The target was a glutaredoxin domain-containing protein from Saccharomycetales.

Target sequence: MVSAQTTEKVKQLIKTKPVFIASKTYCPYCSATKKTIEQITKEAYVLELDEEADGAEIQEALLELTGQRTVPNVFIGGQHIGGNSDVQVLKSQDKLEEKIKAVL

Starting minibinder sequence: SIIDEYEEMLTPEQFVRMLRIVLRAARQEGEPRVAAAAQSLLADAPRGISPRRRREFFRLLREEVSEEWFWRHAA

Backbone model:
């Protein structure tokens, strides 16, 4: 069970960061997502869960809030986008840049 | 498989970072061969880990843990 404090922390990150990425430093899919988004903006907020003391609890909070445990876990303008495959789909449809720019 | 994908994609630095997570998980979950191998590689990481030792580690992972275990703890 995730603490109310951790759940609120995660909700605030989702709400307040125009682009929020829950990530792990060694995950190659996270690296791909960060690279793709970096081509559009340098202002993404990346939380590296493997470097956070409460990273496992944060990941559980994200699972409870979204149904997705896996990283990367991407939010744009508070909207849950999904993982790397979802980001790449939006890019291939030429929709990723406009979605990000709309919330910067 | 996810283990194969990680073996192909990780940079040396990412591999070392993964080893720390796998070591912790292997100790907690009773995978002593994986834990011993991860610990040995981490001790040598400052001098560099050879491609052969890296391949041997991923082979050991495939032998000792399931795809689900790797997904749960490392991926």
């Amino acid at each position: 069970m995730v603490s109310a404090q951790t759940t609120e922390k995660v909700k605030q990150l989702i709400k307040t960061k125009p682009v929020f990425i829950a990530s792990k430093t060694y995950c190659p899919y996270c690296s791909a997502t960060k690279k793709t988004i970096e081509q559009i903006t340098k202002e993404a907020y990346v939380l590296e869960l493997d470097e956070e003391a409460d990273g496992a609890e944060i990941q559980e909070a994200l699972l409870e809030l979204t149904g997705q445990r896996t990283v990367p876990n991407v939010f744009i303008g508070g909207q849950h986008i999904g993982g790397n495959s979802d980001v790449q789909v939006l890019k291939s449809q030429d929709k990723l840049e406009e979605k990000i720019k709309a919330v910067l | 498989s996810i283990i194969d994908e990680y073996e192909e994609m990780l940079t040396p630095e990412q591999f070392v970072r993964m080893l720390r997570i796998v070591l912790r998980a292997a100790r907690q979950e009773g995978e002593p061969r994986v834990a011993a191998a991860a610990q040995s590689l981490l001790a040598d990481a400052p001098r560099g880990i050879s491609p052969r030792r890296r391949r041997e580690f991923f082979r050991l992972l495939r032998e000792e843990v399931s795809e689900e275990w790797f997904w749960r703890h490392a991926a």

All structures and binding outcomes described here were computed rather than measured.

The first variant, M9F in helix 1 of the binder, was predicted to be neutral. It exchanged a flexible hydrophobic side chain for an aromatic ring, but neither version could be placed reliably on the target, so there were no contacts to compare. The starting design remained the baseline.

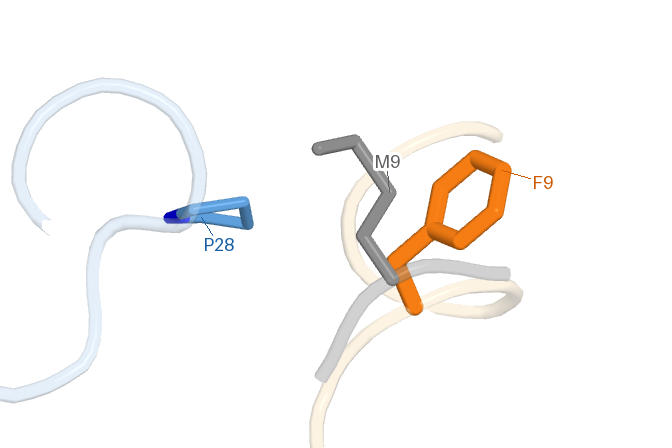
M9F beside target Pro28, with the old side chain in gray, the new one in orange and target residues in blue. Dashes in these pictures mark polar contacts in a single prediction; the description keeps to bonds found in a majority of the models.

In helix 2, R17H was predicted to diminish binding. Histidine is shorter than arginine and mostly uncharged, but with the binder's position uncertain, the loss could not be traced to a particular contact.

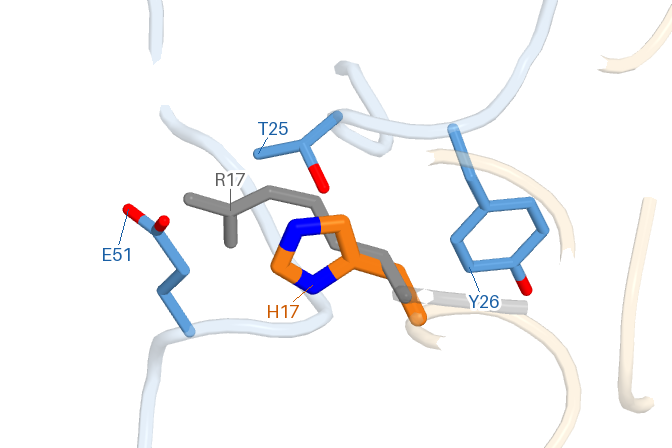
R17H with target Thr25, Tyr26 and Glu51.

With E5M in helix 1, the modelled interaction stayed about the same. Replacing a negative charge with a nonpolar side chain left the binding mode unresolved, and Glu5 was retained.

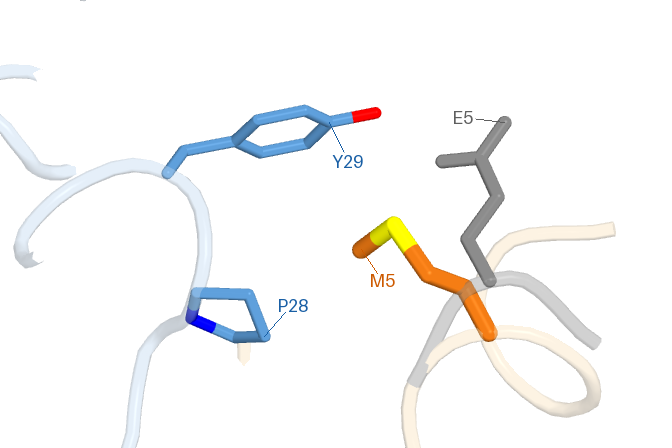
E5M with target Pro28 and Tyr29.

One position along, Y6D was predicted to be deleterious. A short, charged aspartate offers much less packing surface than tyrosine, although no dependable contacts were available to confirm that explanation.

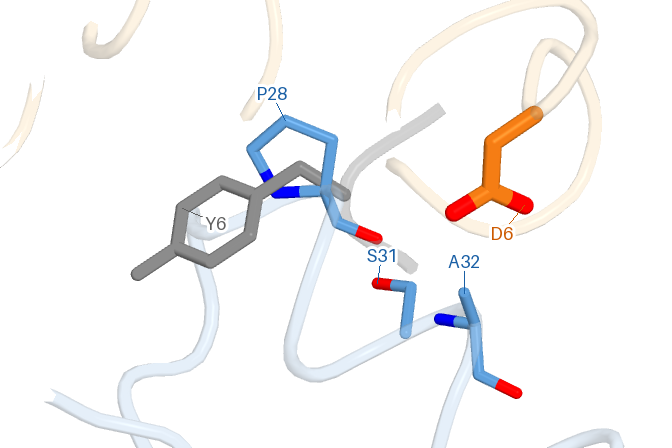
Y6D with target Pro28, Ser31 and Ala32, with the old binder superimposed on the new pose.

Combining L10I, in the loop after helix 1, with R17L in helix 2 left predicted binding essentially unchanged. The complex was still ill defined, and the pair could have concealed opposing effects, so neither substitution could be called harmless alone. Neither was kept.

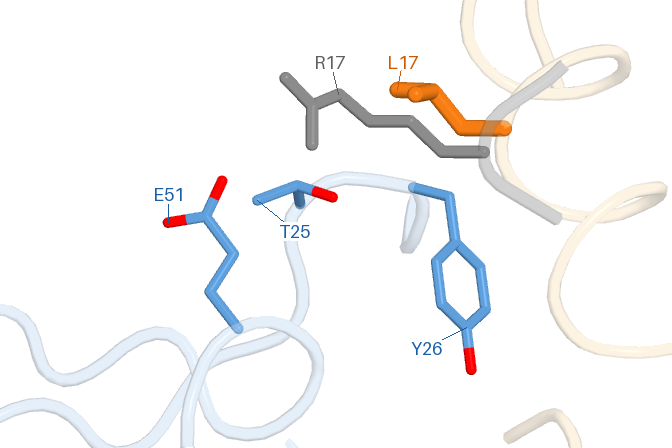
R17L with target Thr25, Tyr26 and Glu51.

When L10A in that loop was paired with I21S in helix 2, the modelled interaction got weaker. Both substitutions removed hydrophobic bulk. With no trustworthy structure of the complex, this variant alone could not show which was responsible.

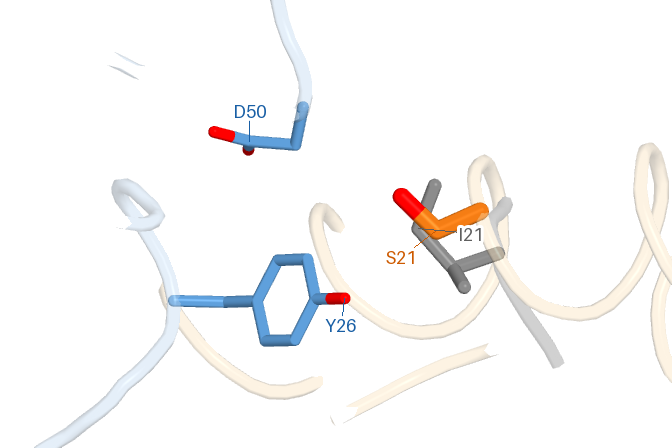
I21S with target Tyr26 and Asp50.

Y6M in helix 1 was predicted to diminish binding. Methionine preserved hydrophobic character but lacked the ring and hydroxyl, which suggested that hydrophobicity alone was insufficient here. The binder's placement remained too uncertain to say more.

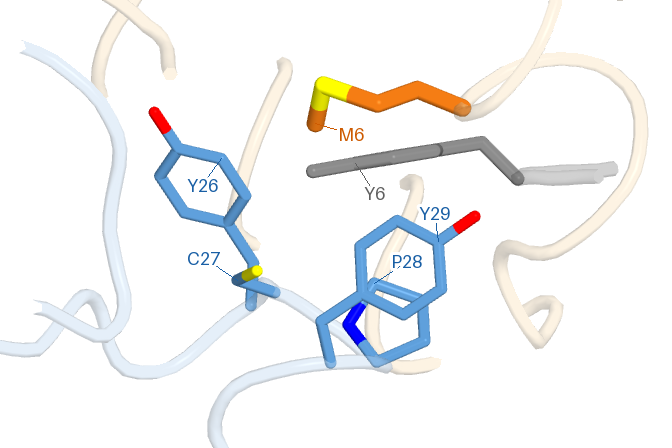
Y6M with target Tyr26, Cys27, Pro28 and Tyr29.

The charge reversal R17E in helix 2 was predicted to be deleterious. Altered electrostatics were a possible cause, but neither model established which target residues the side chain faced.

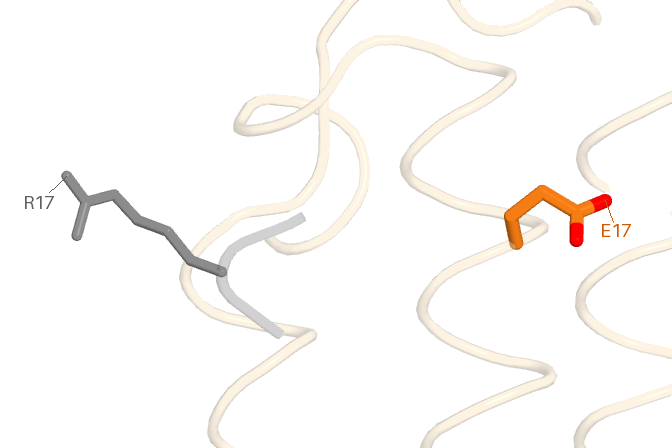
R17E with the old binder superimposed on the new pose and no target residue near enough to draw.

The modelled interaction got weaker with Y6R in helix 1. A positive charge thus fared poorly at this position, as a negative one had, though again no reliable contacts explained why.

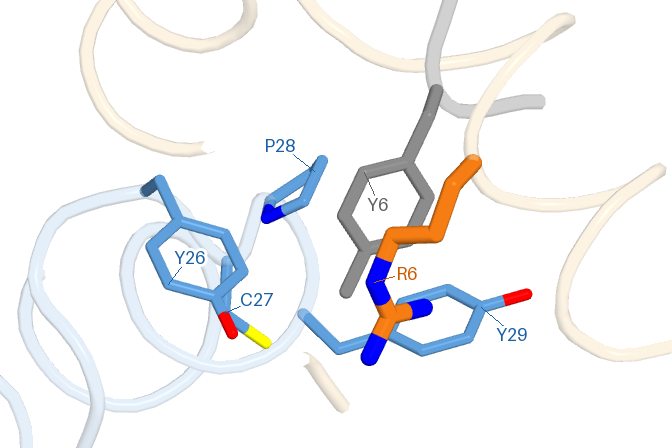
Y6R with target Tyr26, Cys27, Pro28 and Tyr29.

Together, I2V in helix 1 and R17Y in helix 2 were predicted to diminish binding. One trimmed a hydrophobic side chain and the other replaced a charge with an aromatic ring. Their effects could not be separated, and the binding mode was still unsettled.

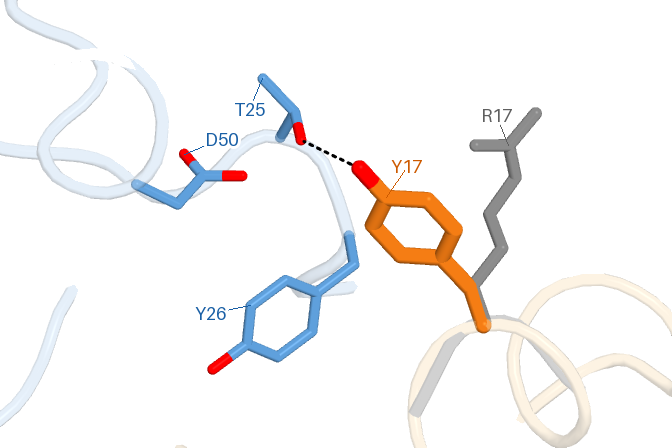
R17Y with target Thr25, Tyr26 and Asp50, with the old binder superimposed on the new pose.

On its own, I21S in helix 2 was predicted to boost binding. The binder now adopted a well-defined position, with its Ser21 resting against target Tyr26. The smaller side chain may have made room for that ring where the branched isoleucine had crowded it. The result also implicated L10A in the earlier paired loss, illustrating how one substitution can mask another. This variant became the baseline.

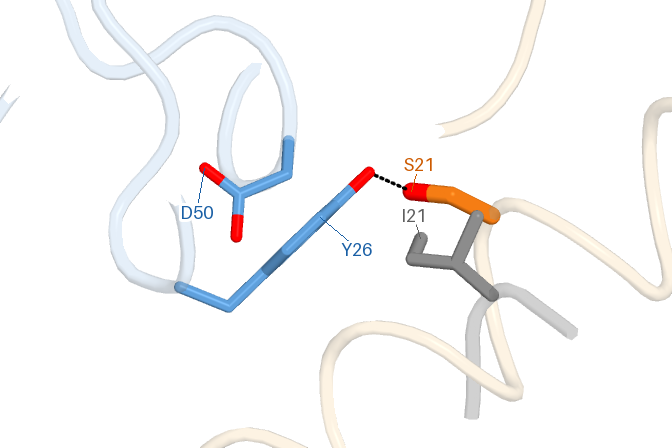
I21S beside target Tyr26 and Asp50.

Against this baseline, I2V in helix 1 was predicted to be neutral. Binder Ile2 had only grazed target Tyr29, and the shorter valine made no consistent contact with the target. So marginal a contact apparently contributed little. Ile2 stayed.

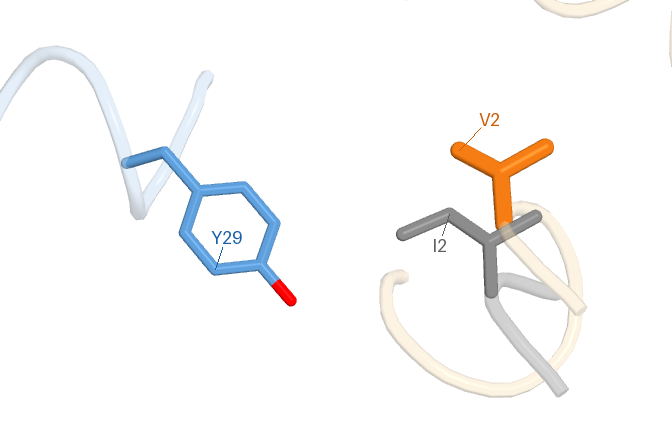
I2V with target Tyr29.

R17S in helix 2 made the modelled interaction weaker. Binder Arg17 had lain against target Tyr26 and formed a salt bridge with target Glu51. Serine kept the first contact but had neither the reach nor the charge for the second, which probably explained the loss. Leucine had been tolerated here alongside L10I, but in a design with no established salt bridge to lose.

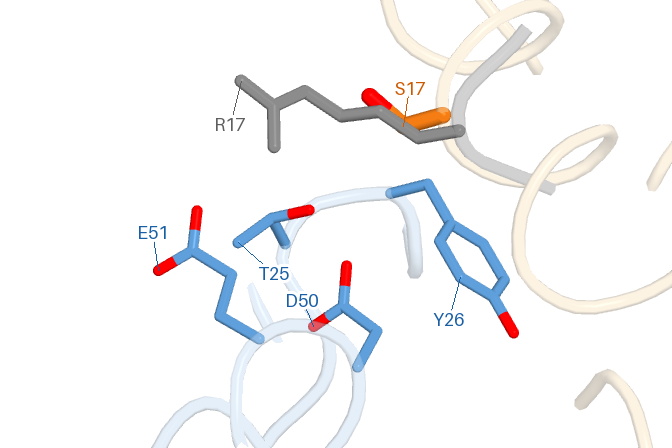
R17S with target Thr25, Tyr26, Asp50 and Glu51.

Predicted binding held steady with S21A in helix 2. Alanine sat against target Tyr26 just as serine had, suggesting that small size mattered more than the hydroxyl group. The baseline kept Ser21.

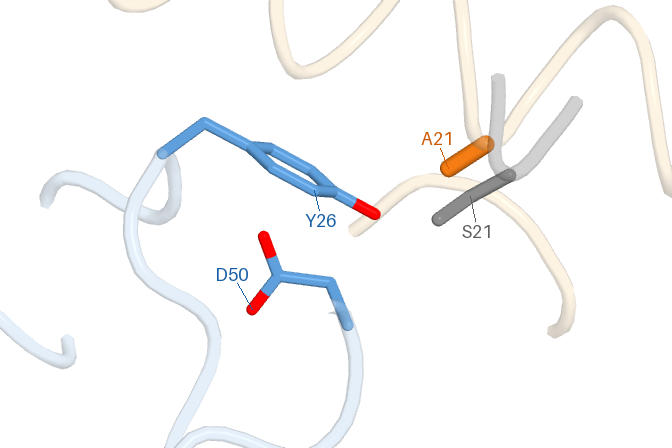
S21A with target Tyr26 and Asp50.

In helix 1, Y6W was predicted to be deleterious. Binder Tyr6 had nestled against target Tyr26 and Pro28, whereas the tryptophan variant could no longer be positioned with confidence. Aromatic rings often pack well against proline, but the larger indole may not have fitted this space.

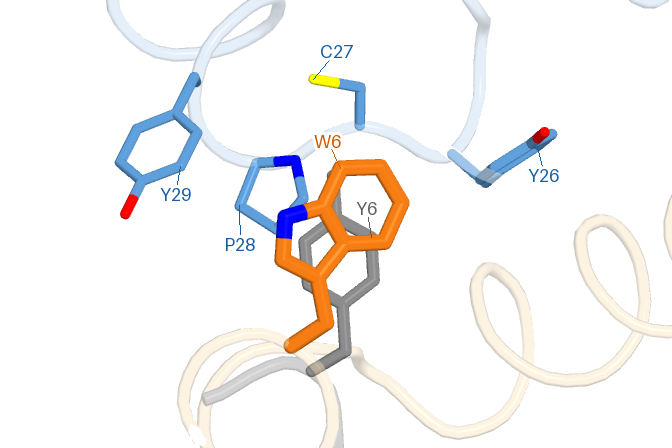
Y6W with target Tyr26, Cys27, Pro28 and Tyr29.

The combination of M18I in helix 2 and W71T in helix 5 was predicted to be neutral. Isoleucine preserved methionine's packing against target Tyr26. Threonine only brushed target Thr70, against which tryptophan had rested, and binder Tyr6 lost its contact with target Tyr26. The reduced packing did not account for the unchanged outcome, and the pair was not adopted.

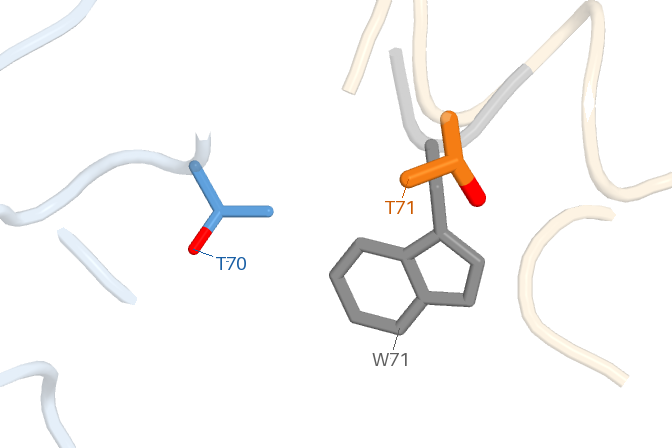
W71T with target Thr70.

With A74I in helix 5, the modelled interaction got much stronger. Binder Ala74 had made a backbone hydrogen bond to target Tyr26. Isoleucine retained it, added another from its backbone to target Lys24, and packed against target Tyr26. The larger hydrophobic side chain probably filled space beside the ring and may have steadied the backbone for hydrogen bonding. A74I joined I21S in the baseline.

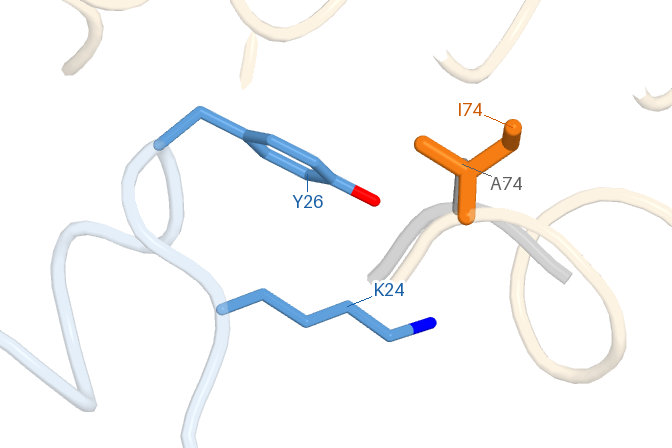
A74I with target Lys24 and Tyr26.

Y6I in helix 1 was predicted to diminish binding sharply. Where tyrosine had packed against target Tyr26 and Pro28, isoleucine made only glancing contact with Pro28. Binder Gln14 also lost its hydrogen bond to target Ser31, so the effect spread beyond the substituted site. Taken with the other replacements at position 6, this suggested a need for tyrosine's particular size and flat shape.

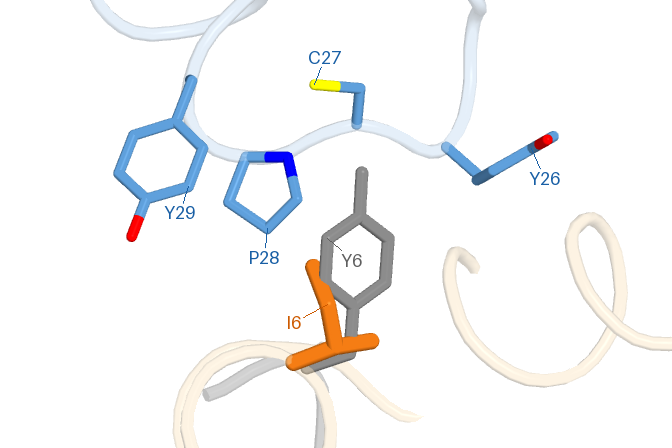
Y6I with target Tyr26, Cys27, Pro28 and Tyr29.

Pairing W71T in helix 5 with A75Q in the binder's C-terminal loop was predicted to be beneficial. Binder Ala75 had scarcely reached target Lys24 and Val71. Glutamine packed against target Thr70 and hydrogen-bonded to the backbone of target Val71 through both its own backbone and its side chain, chemistry well suited to a loop with exposed peptide groups. Binder Thr71 kept only a light touch on target Thr70, while binder Ile2 and Tyr6 gained packing against target Tyr29. The new hydrogen bonds offered a plausible explanation, but removing tryptophan might also have cleared the way, and neither substitution was tested alone. Both were carried forward.

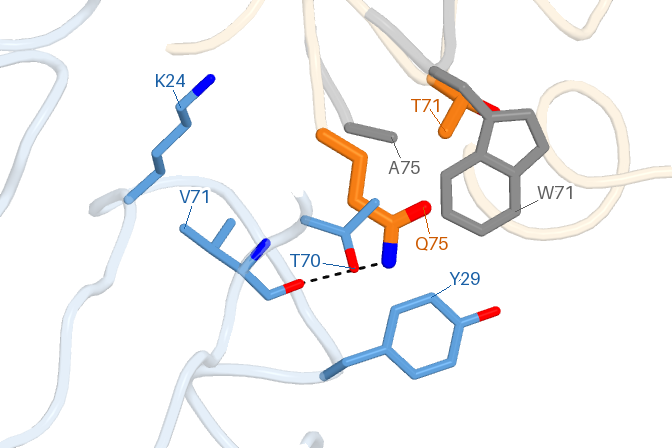
A75Q and W71T with target Lys24, Tyr29, Thr70 and Val71.

That variant was the best overall. It carried I21S, W71T, A74I and A75Q, had a confidently modelled interface, and was predicted to bind far more strongly than the starting design.

Final sequence: SIIDEYEEMLTPEQFVRMLRSVLRAARQEGEPRVAAAAQSLLADAPRGISPRRRREFFRLLREEVSEEWFTRHIQ

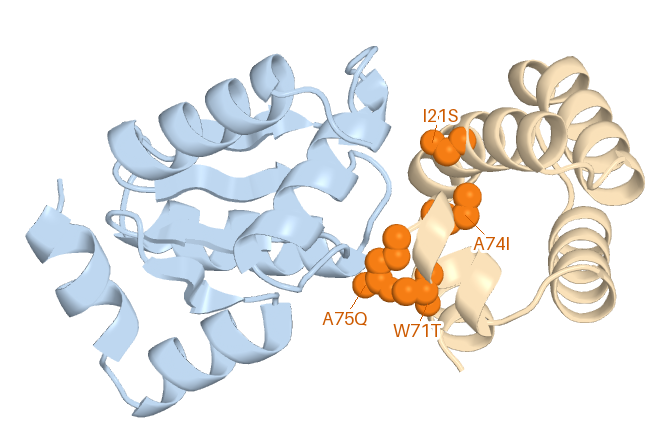
The whole final complex, with the target in pale blue, the binder in pale orange and side chains that differ from the start as orange spheres.

The predictions favored a binder that surrounded target Tyr26 with side chains of suitable size. Binder Tyr6, Gln14, Arg17, Met18, Ser21 and Ile74 all lay against it. Position 21 did best with a small residue, serine or alanine, whereas position 74 strongly preferred hydrophobic isoleucine to alanine. Tyrosine surpassed every alternative tried at position 6, where it ultimately spanned target Tyr26, Cys27, Pro28 and Tyr29. Binder Ile2, Met9 and Leu10 extended the nonpolar cover over the patch formed by target Pro28 and Tyr29.

Around this packing, the models favored a long, positive side chain at binder position 17 to reach target Glu51, and glutamine at 75, together with threonine at 71, to engage the target loop at Thr70 and Val71. Hydrogen bonds also linked binder Gln14 to target Ser31 and binder Glu5 to target Tyr29. Binder Arg72 rested against target Arg69 despite their like charges, an arrangement that no variant probed. The changes to avoid, by these predictions, were replacing binder Tyr6, giving up the Arg17 salt bridge, placing bulky isoleucine at position 21 and, probably, shortening Leu10 to alanine.